Mutations in a minibinder against a SpoVT-AbrB domain-containing protein

The target was a SpoVT-AbrB domain-containing protein.

Target sequence: MVVEAFSKVTTNYVVTIPTAIRKAYPMTMGDIMRVSIAKNGNEPALKLVKAYARVSPTRVLSVDPQNAERPLQFEFEDFATVSRNYRMKIPAKLLRHFPVSPGDIVKFIYDENEKVIKVIRSQ

Starting binder: QEDEEEEAEMAFFDFAERFARALIKYEAAERSGSVSAEEEREFRRARQDYNRQYRKMEEAEEEEEEEEQ

The predicted pose of the binder on its target:
């Protein structure tokens, strides 16, 4: 099953994770996502995977120790934490490789078989 | 212009980023068997600062709901 939905980039480079995506890939405030530069065909994309799941306000557990604890790939990966309203800020260092501007629409794509979220620019 | 929720959210994102980076560094040091006192202090400070912002985000949401009632 593939789920697709859209979100608008705010003036602070924040996106809301669409409800259809959240229903297929559960997340909560305090979850830490690993955000990586990727490709969708010839187009730049972001790949989002939950690296740490929040168990209390300041306590998180690795979702997959082999992936969650590996070092961030220099300039191509960063962490982004989910806020209370299922929002996340696109890491500033990744904007060089995933250029979006406030007001742009992005598409979230979730393939249940791959269990990763991809974000691509729309238009 | 009074954007307390926006300020709290942006502060949350800022300190959450700092906490996540401190966490992965702390865990790497722990796996190597050698966490210095300085590394431990840096992690605890980042965690404390993040907890403060986390609480502010939760409190701002609760206050907004109470005012609307």
């Amino acid at each position: 099953m593939v789920v697709e939905a859209f979100s608008k980039v705010t003036t602070n480079y924040v996106v809301t994770i669409p409800t259809a995506i959240r229903k297929a890939y559960p997340m909560t405030m305090g979850d830490i996502m690993r955000v990586s530069i990727a490709k969708n065909g010839n187009e730049p994309a972001l790949k989002l995977v939950k690296a740490y799941a929040r168990v209390s306000p300041t306590r998180v557990l690795s979702v997959d120790p082999q992936n969650a604890e590996r070092p961030l790939q220099f300039e191509f990966e960063d962490f982004a934490t989910v806020s209370r309203n299922y929002r996340m800020k696109i890491p500033a260092k990744l904007l060089r490789h995933f250029p979006v501007s406030p007001g742009d629409i992005v598409k979230f794509i979730y393939d249940e078989n791959e269990k990763v979220i991809k974000v691509i620019r729309s238009q | 212009q009074e954007d307390e929720e926006e300020e709290a959210e942006m502060a949350f994102f800022d300190f959450a980023e700092r906490f996540a980076r401190a966490l992965i560094k702390y865990e790497a040091a722990e796996r190597s068997g050698s966490v210095s006192a300085e590394e431990e202090r840096e992690f605890r400070r980042a965690r404390q600062d993040y907890n403060r912002q986390y609480r502010k985000m939760e409190e701002a949401e609760e206050e907004e709901e109470e005012e609307e009632q």

All structures and outcomes below came from computational prediction, not measurement, and real binding may differ.

The first variant combined E9->R and F13->Y in the binder's first helix, and predicted binding was greatly reduced. E9 had formed a salt bridge with target R87 and a hydrogen bond with target S83, while F13 lay against target V14, S83, R87, M88 and K89. The variant could not be placed reliably on the target. Charge repulsion or a poorly accommodated hydroxyl could have been responsible. The starting design remained the running best.

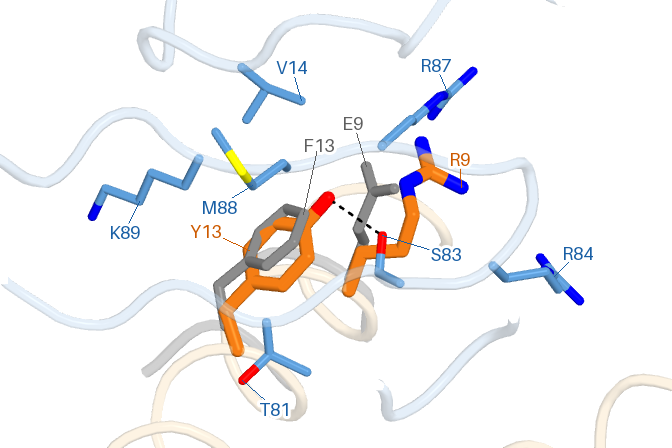
E9->R and F13->Y near target V14, S83, R87 and K89, with old side chains gray, new ones orange and target residues blue. Here and below, any dashes link polar atoms that lie close in one sampled model; the text counts only contacts that most of the models share.

I24->H, further along the first helix, improved predicted binding. Isoleucine had touched only target F79. Histidine kept that contact, reached target N67 and P71, and hydrogen-bonded to the target backbone at N67 and R70. A ring with polar nitrogens probably suited this site because it could both pack and pair with backbone groups. This variant became the running best.

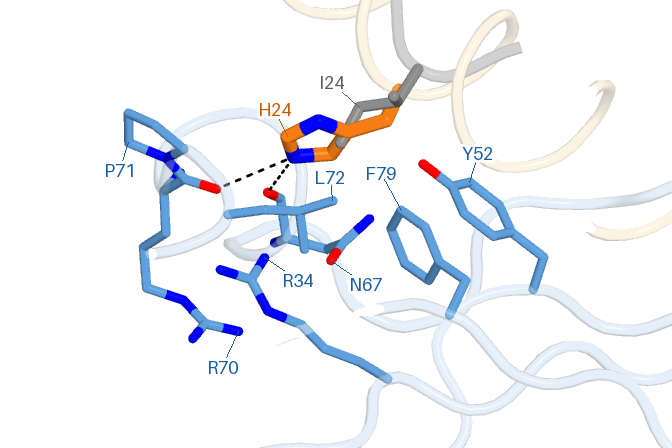
I24->H beside target N67, R70, P71 and F79.

With F13->M, predicted binding was essentially unchanged. Methionine retained target S83, R87 and M88, and traded V14 and K89 for T81. A flexible hydrophobic chain seemed able to stand in for the ring, but it was not kept.

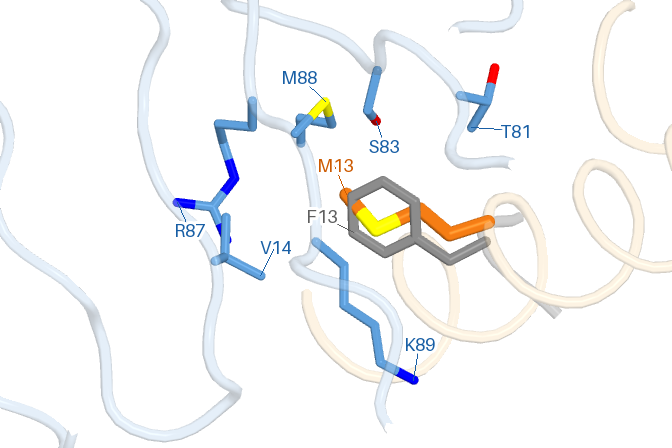
F13->M among target V14, T81, S83 and M88.

F19->I in the first helix sharply reduced predicted binding. Phenylalanine had rested on target I32 and V60, and the variant gave no dependable bound arrangement. The shorter, branched isoleucine may have failed to cover this hydrophobic patch. F19 stayed.

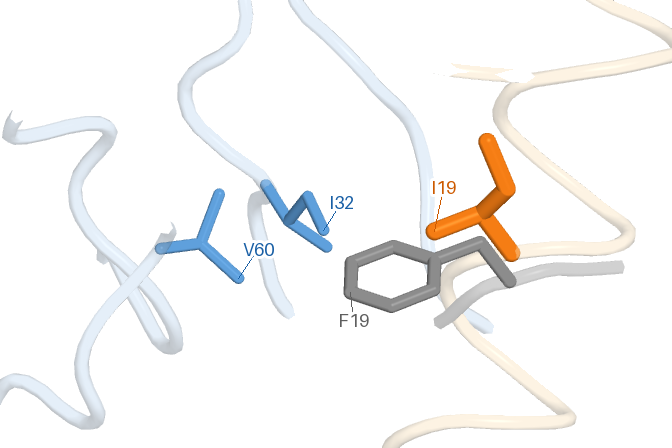
F19->I with target I32 and V60.

In the second helix, Y50->F left predicted binding about the same. Removing the hydroxyl cost a hydrogen bond to the backbone of target G30, while the ring still leaned on target R54. That bond appeared dispensable, though the running best kept its tyrosine.

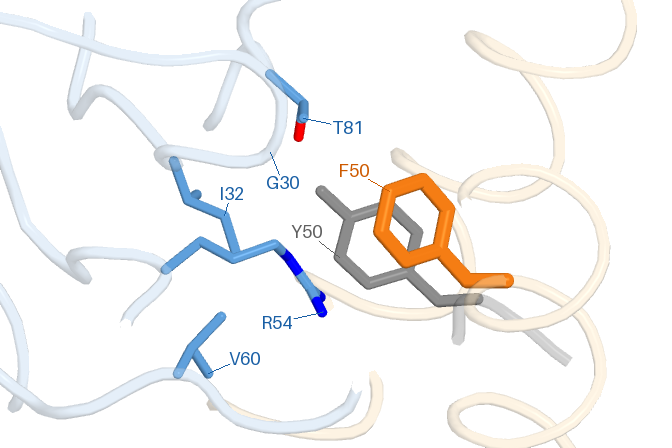
Y50->F near target G30, I32 and R54.

M10->F in the first helix also made no clear difference to predicted binding. Phenylalanine preserved methionine's contact with target N12 and added one with target K89. The extra bulk apparently gained little against these polar side chains, and M10 was retained.

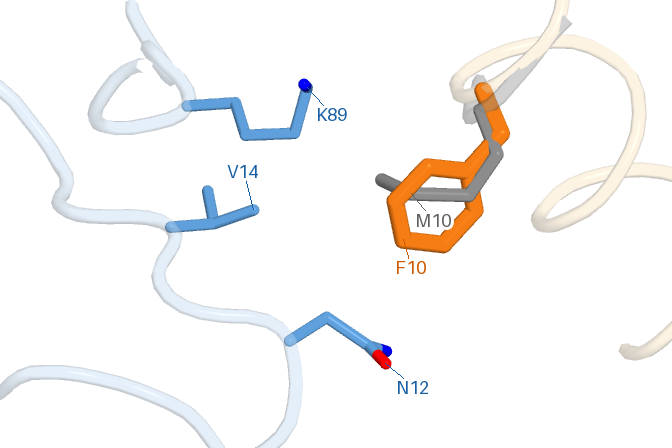
M10->F alongside target N12, V14 and K89.

The next variant paired A28->F in the first helix with E58->R in the second, and predicted binding improved. Alanine had made no lasting contact, whereas phenylalanine lay across target E69, R70 and P71. Binder position 58 touched target M29 both before and after. Aromatic rings often pack well against proline, making the new surface a plausible explanation, but neither mutation was tested alone. Both entered the running best.

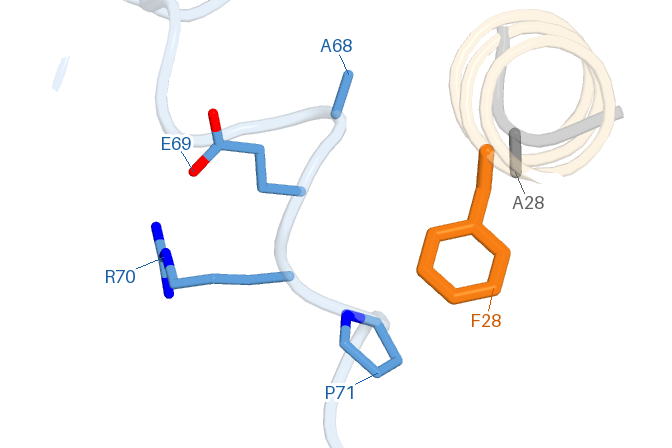
A28->F beside target E69, R70 and P71.

Introducing Y50->E together with R58->F reduced predicted binding by a wide margin. E50 formed a salt bridge with target R54, replacing tyrosine's packing there and its bond to target G30. F58 kept target M29 and added P57. The charge pair may have been a poor substitute for an aromatic ring, although the mutation at 58 could also have contributed. Both were discarded.

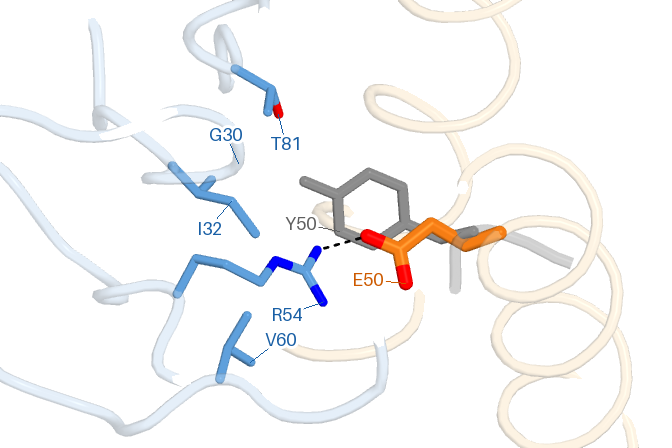
Y50->E near target G30, I32 and R54.

F13->M was retried on the current running best, and predicted binding again held about level. Contacts shifted from target S83, M88 and K89 to T81, S83 and R87, suggesting an alternative fit of similar quality. Phenylalanine remained.

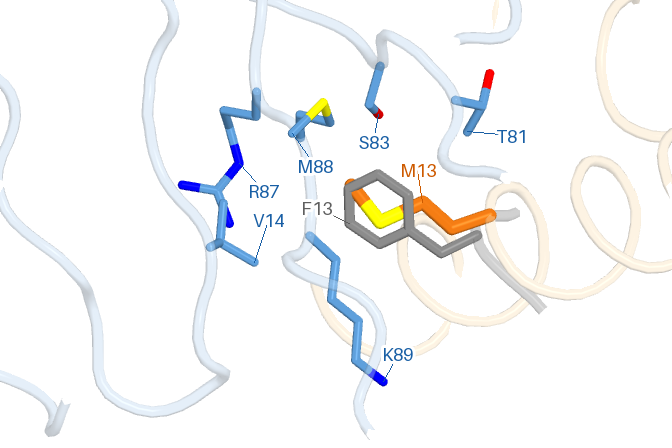
F13->M with target T81, S83, R87 and K89.

Y50->F, now in the presence of binder F28 and R58, improved predicted binding and was carried forward. As before, the ring stayed against target R54 and the bond to target G30 disappeared. Elsewhere, binder E64 gained a salt bridge with target R84 and binder F12 reached target V82, while binder E9 lost its hold on target S83. The local contacts did not explain why the outcome differed this time, so the surrounding sequence may have mattered.

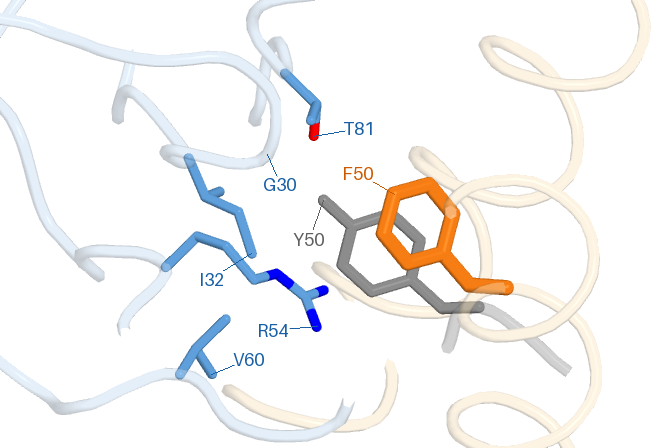
Y50->F beside target G30, R54 and V60.

Enlarging the ring with F13->W reduced predicted binding. Tryptophan kept target V14, S83, M88 and K89 and added R87, but nearby binder M10 lost contact with target N12. Since methionine had been tolerated here, tryptophan was perhaps bulky enough to disturb its neighbours. It was dropped.

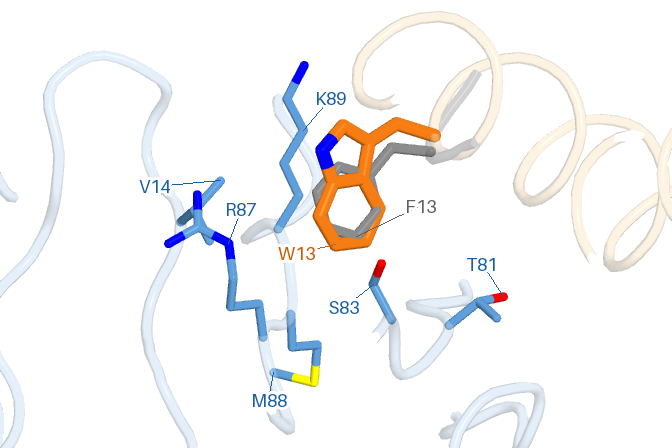
F13->W among target V14, S83, R87, M88 and K89.

After R47->L in the second helix, predicted binding was reduced, so arginine stayed. Both side chains only grazed target T58, and the contacts offered no clear reason for the loss.

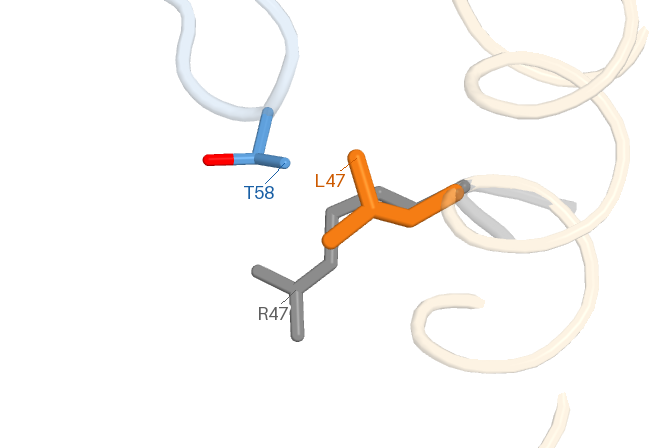
R47->L near target T58.

Two first-helix mutations, F12->M and R21->E, together reduced predicted binding. Methionine held target T81 and reached M29, but gave up V82 and S83. At binder position 21, a salt bridge with target D78 became a close approach of two negative charges. Either lost packing or repulsion could account for the result, and neither mutation was kept.

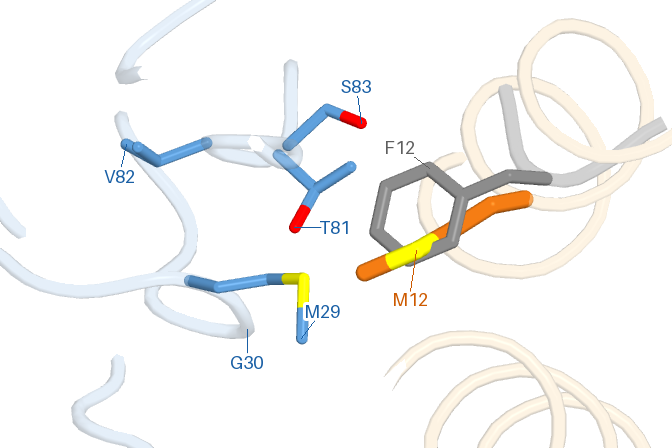
F12->M with target M29, T81, V82 and S83.

S36->T in the binder's loop and Q53->W in its second helix left predicted binding roughly unchanged. Neither position engaged the target consistently before or after, and the pair was set aside.

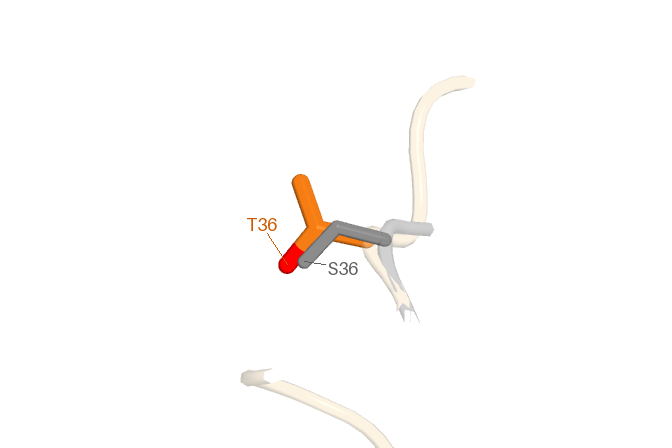
S36->T, with no target residue near enough to show.

Near the end of the second helix, E66->A had no appreciable effect on predicted binding. Neither glutamate nor alanine maintained a target contact, so there was probably little to lose. The running best stood.

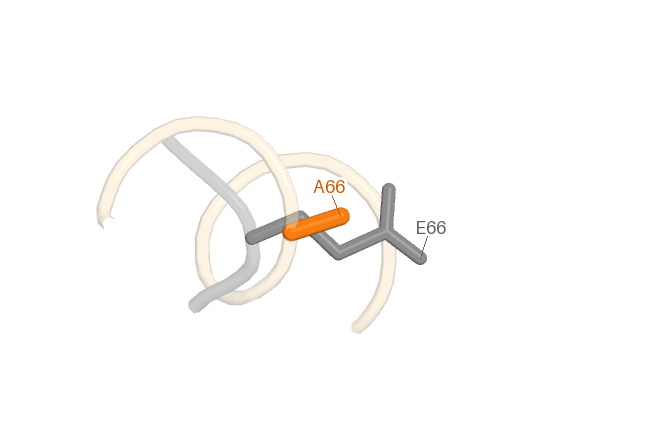
E66->A, with no target residue within drawing range.

For R55->L, also in the second helix, predicted binding stayed much the same. Leucine reached target P57, where arginine had had no stable partner. This added hydrophobic contact seemed to count for little, and the mutation was not adopted.

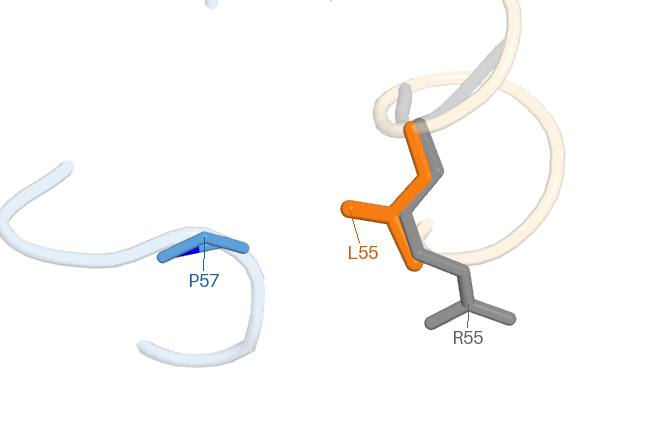
R55->L beside target P57.

Removing a charge with E64->Q left predicted binding effectively unchanged. The salt bridge with target R84 gave way to glancing contact with R84 and N85, suggesting that it had contributed little. E64 was retained.

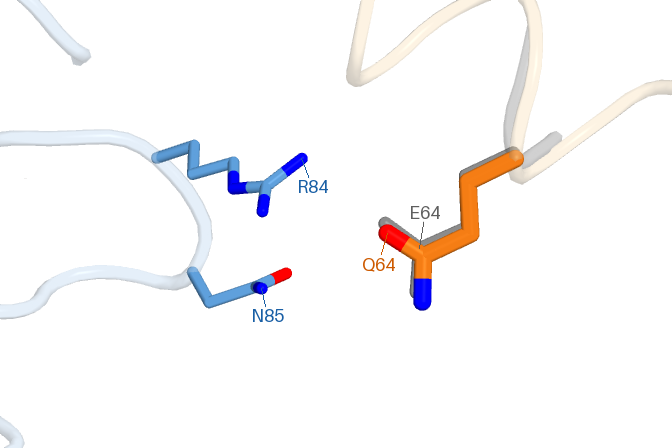
E64->Q near target R84 and N85.

A60->H in the second helix gave about the same predicted binding as the running best. Histidine, like alanine, merely brushed target R84, and it was not carried forward.

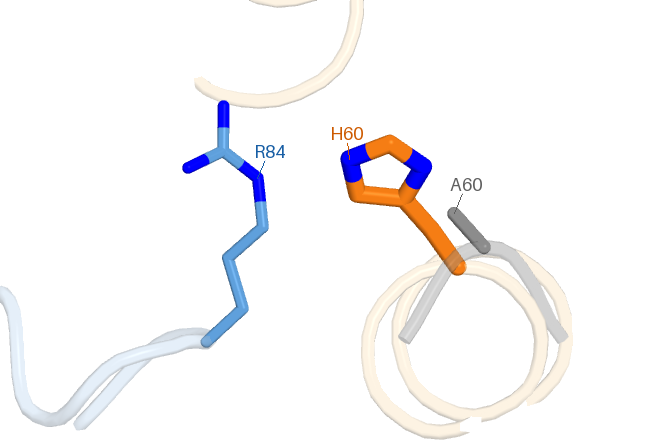
A60->H next to target R84.

The best design overall carried I24->H, A28->F, Y50->F and E58->R. Its predicted binding was greatly improved over the start, and its interface was modelled with confidence.

Final binder: QEDEEEEAEMAFFDFAERFARALHKYEFAERSGSVSAEEEREFRRARQDFNRQYRKMREAEEEEEEEEQ

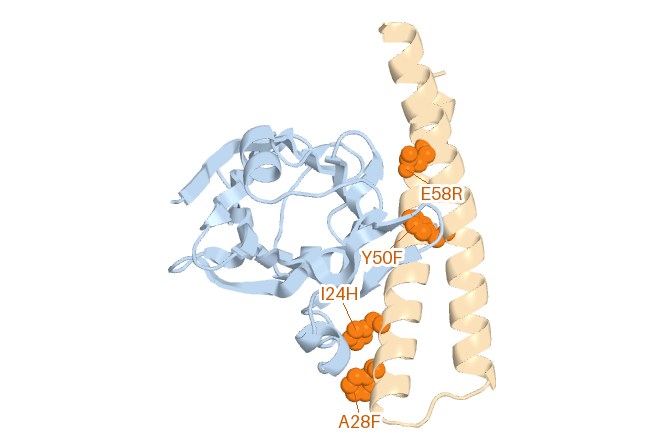
The final complex, with the target pale blue, the binder pale orange and side chains that differ from the start as orange spheres.

Taken together, the predictions favored a first helix that laid hydrophobic side chains along the target's strands: binder F12 on target T81, V82 and S83, binder F13 on target V14 and M88, and binder F19 on target I32 and V60. Position 13 accepted phenylalanine or methionine. Further along, they favored histidine at 24, bonding to the target backbone at N67 and R70, and phenylalanine at 28 against target P71, the latter tested only together with binder R58. On the second helix, the preferred design set aromatic F50 and Y54 against target R54, with binder Y54, M57 and R58 around target M29. Position 50 did not need a hydroxyl.

The predictions disfavored isoleucine at 19, tryptophan at 13 and leucine at 47. They also favored keeping the ring at 50, binder E9 opposite target R87 and binder R21 opposite target D78, although that evidence came from paired mutations. The substitutions tried at peripheral binder positions 36, 53, 55, 60, 64 and 66 offered no predicted gain.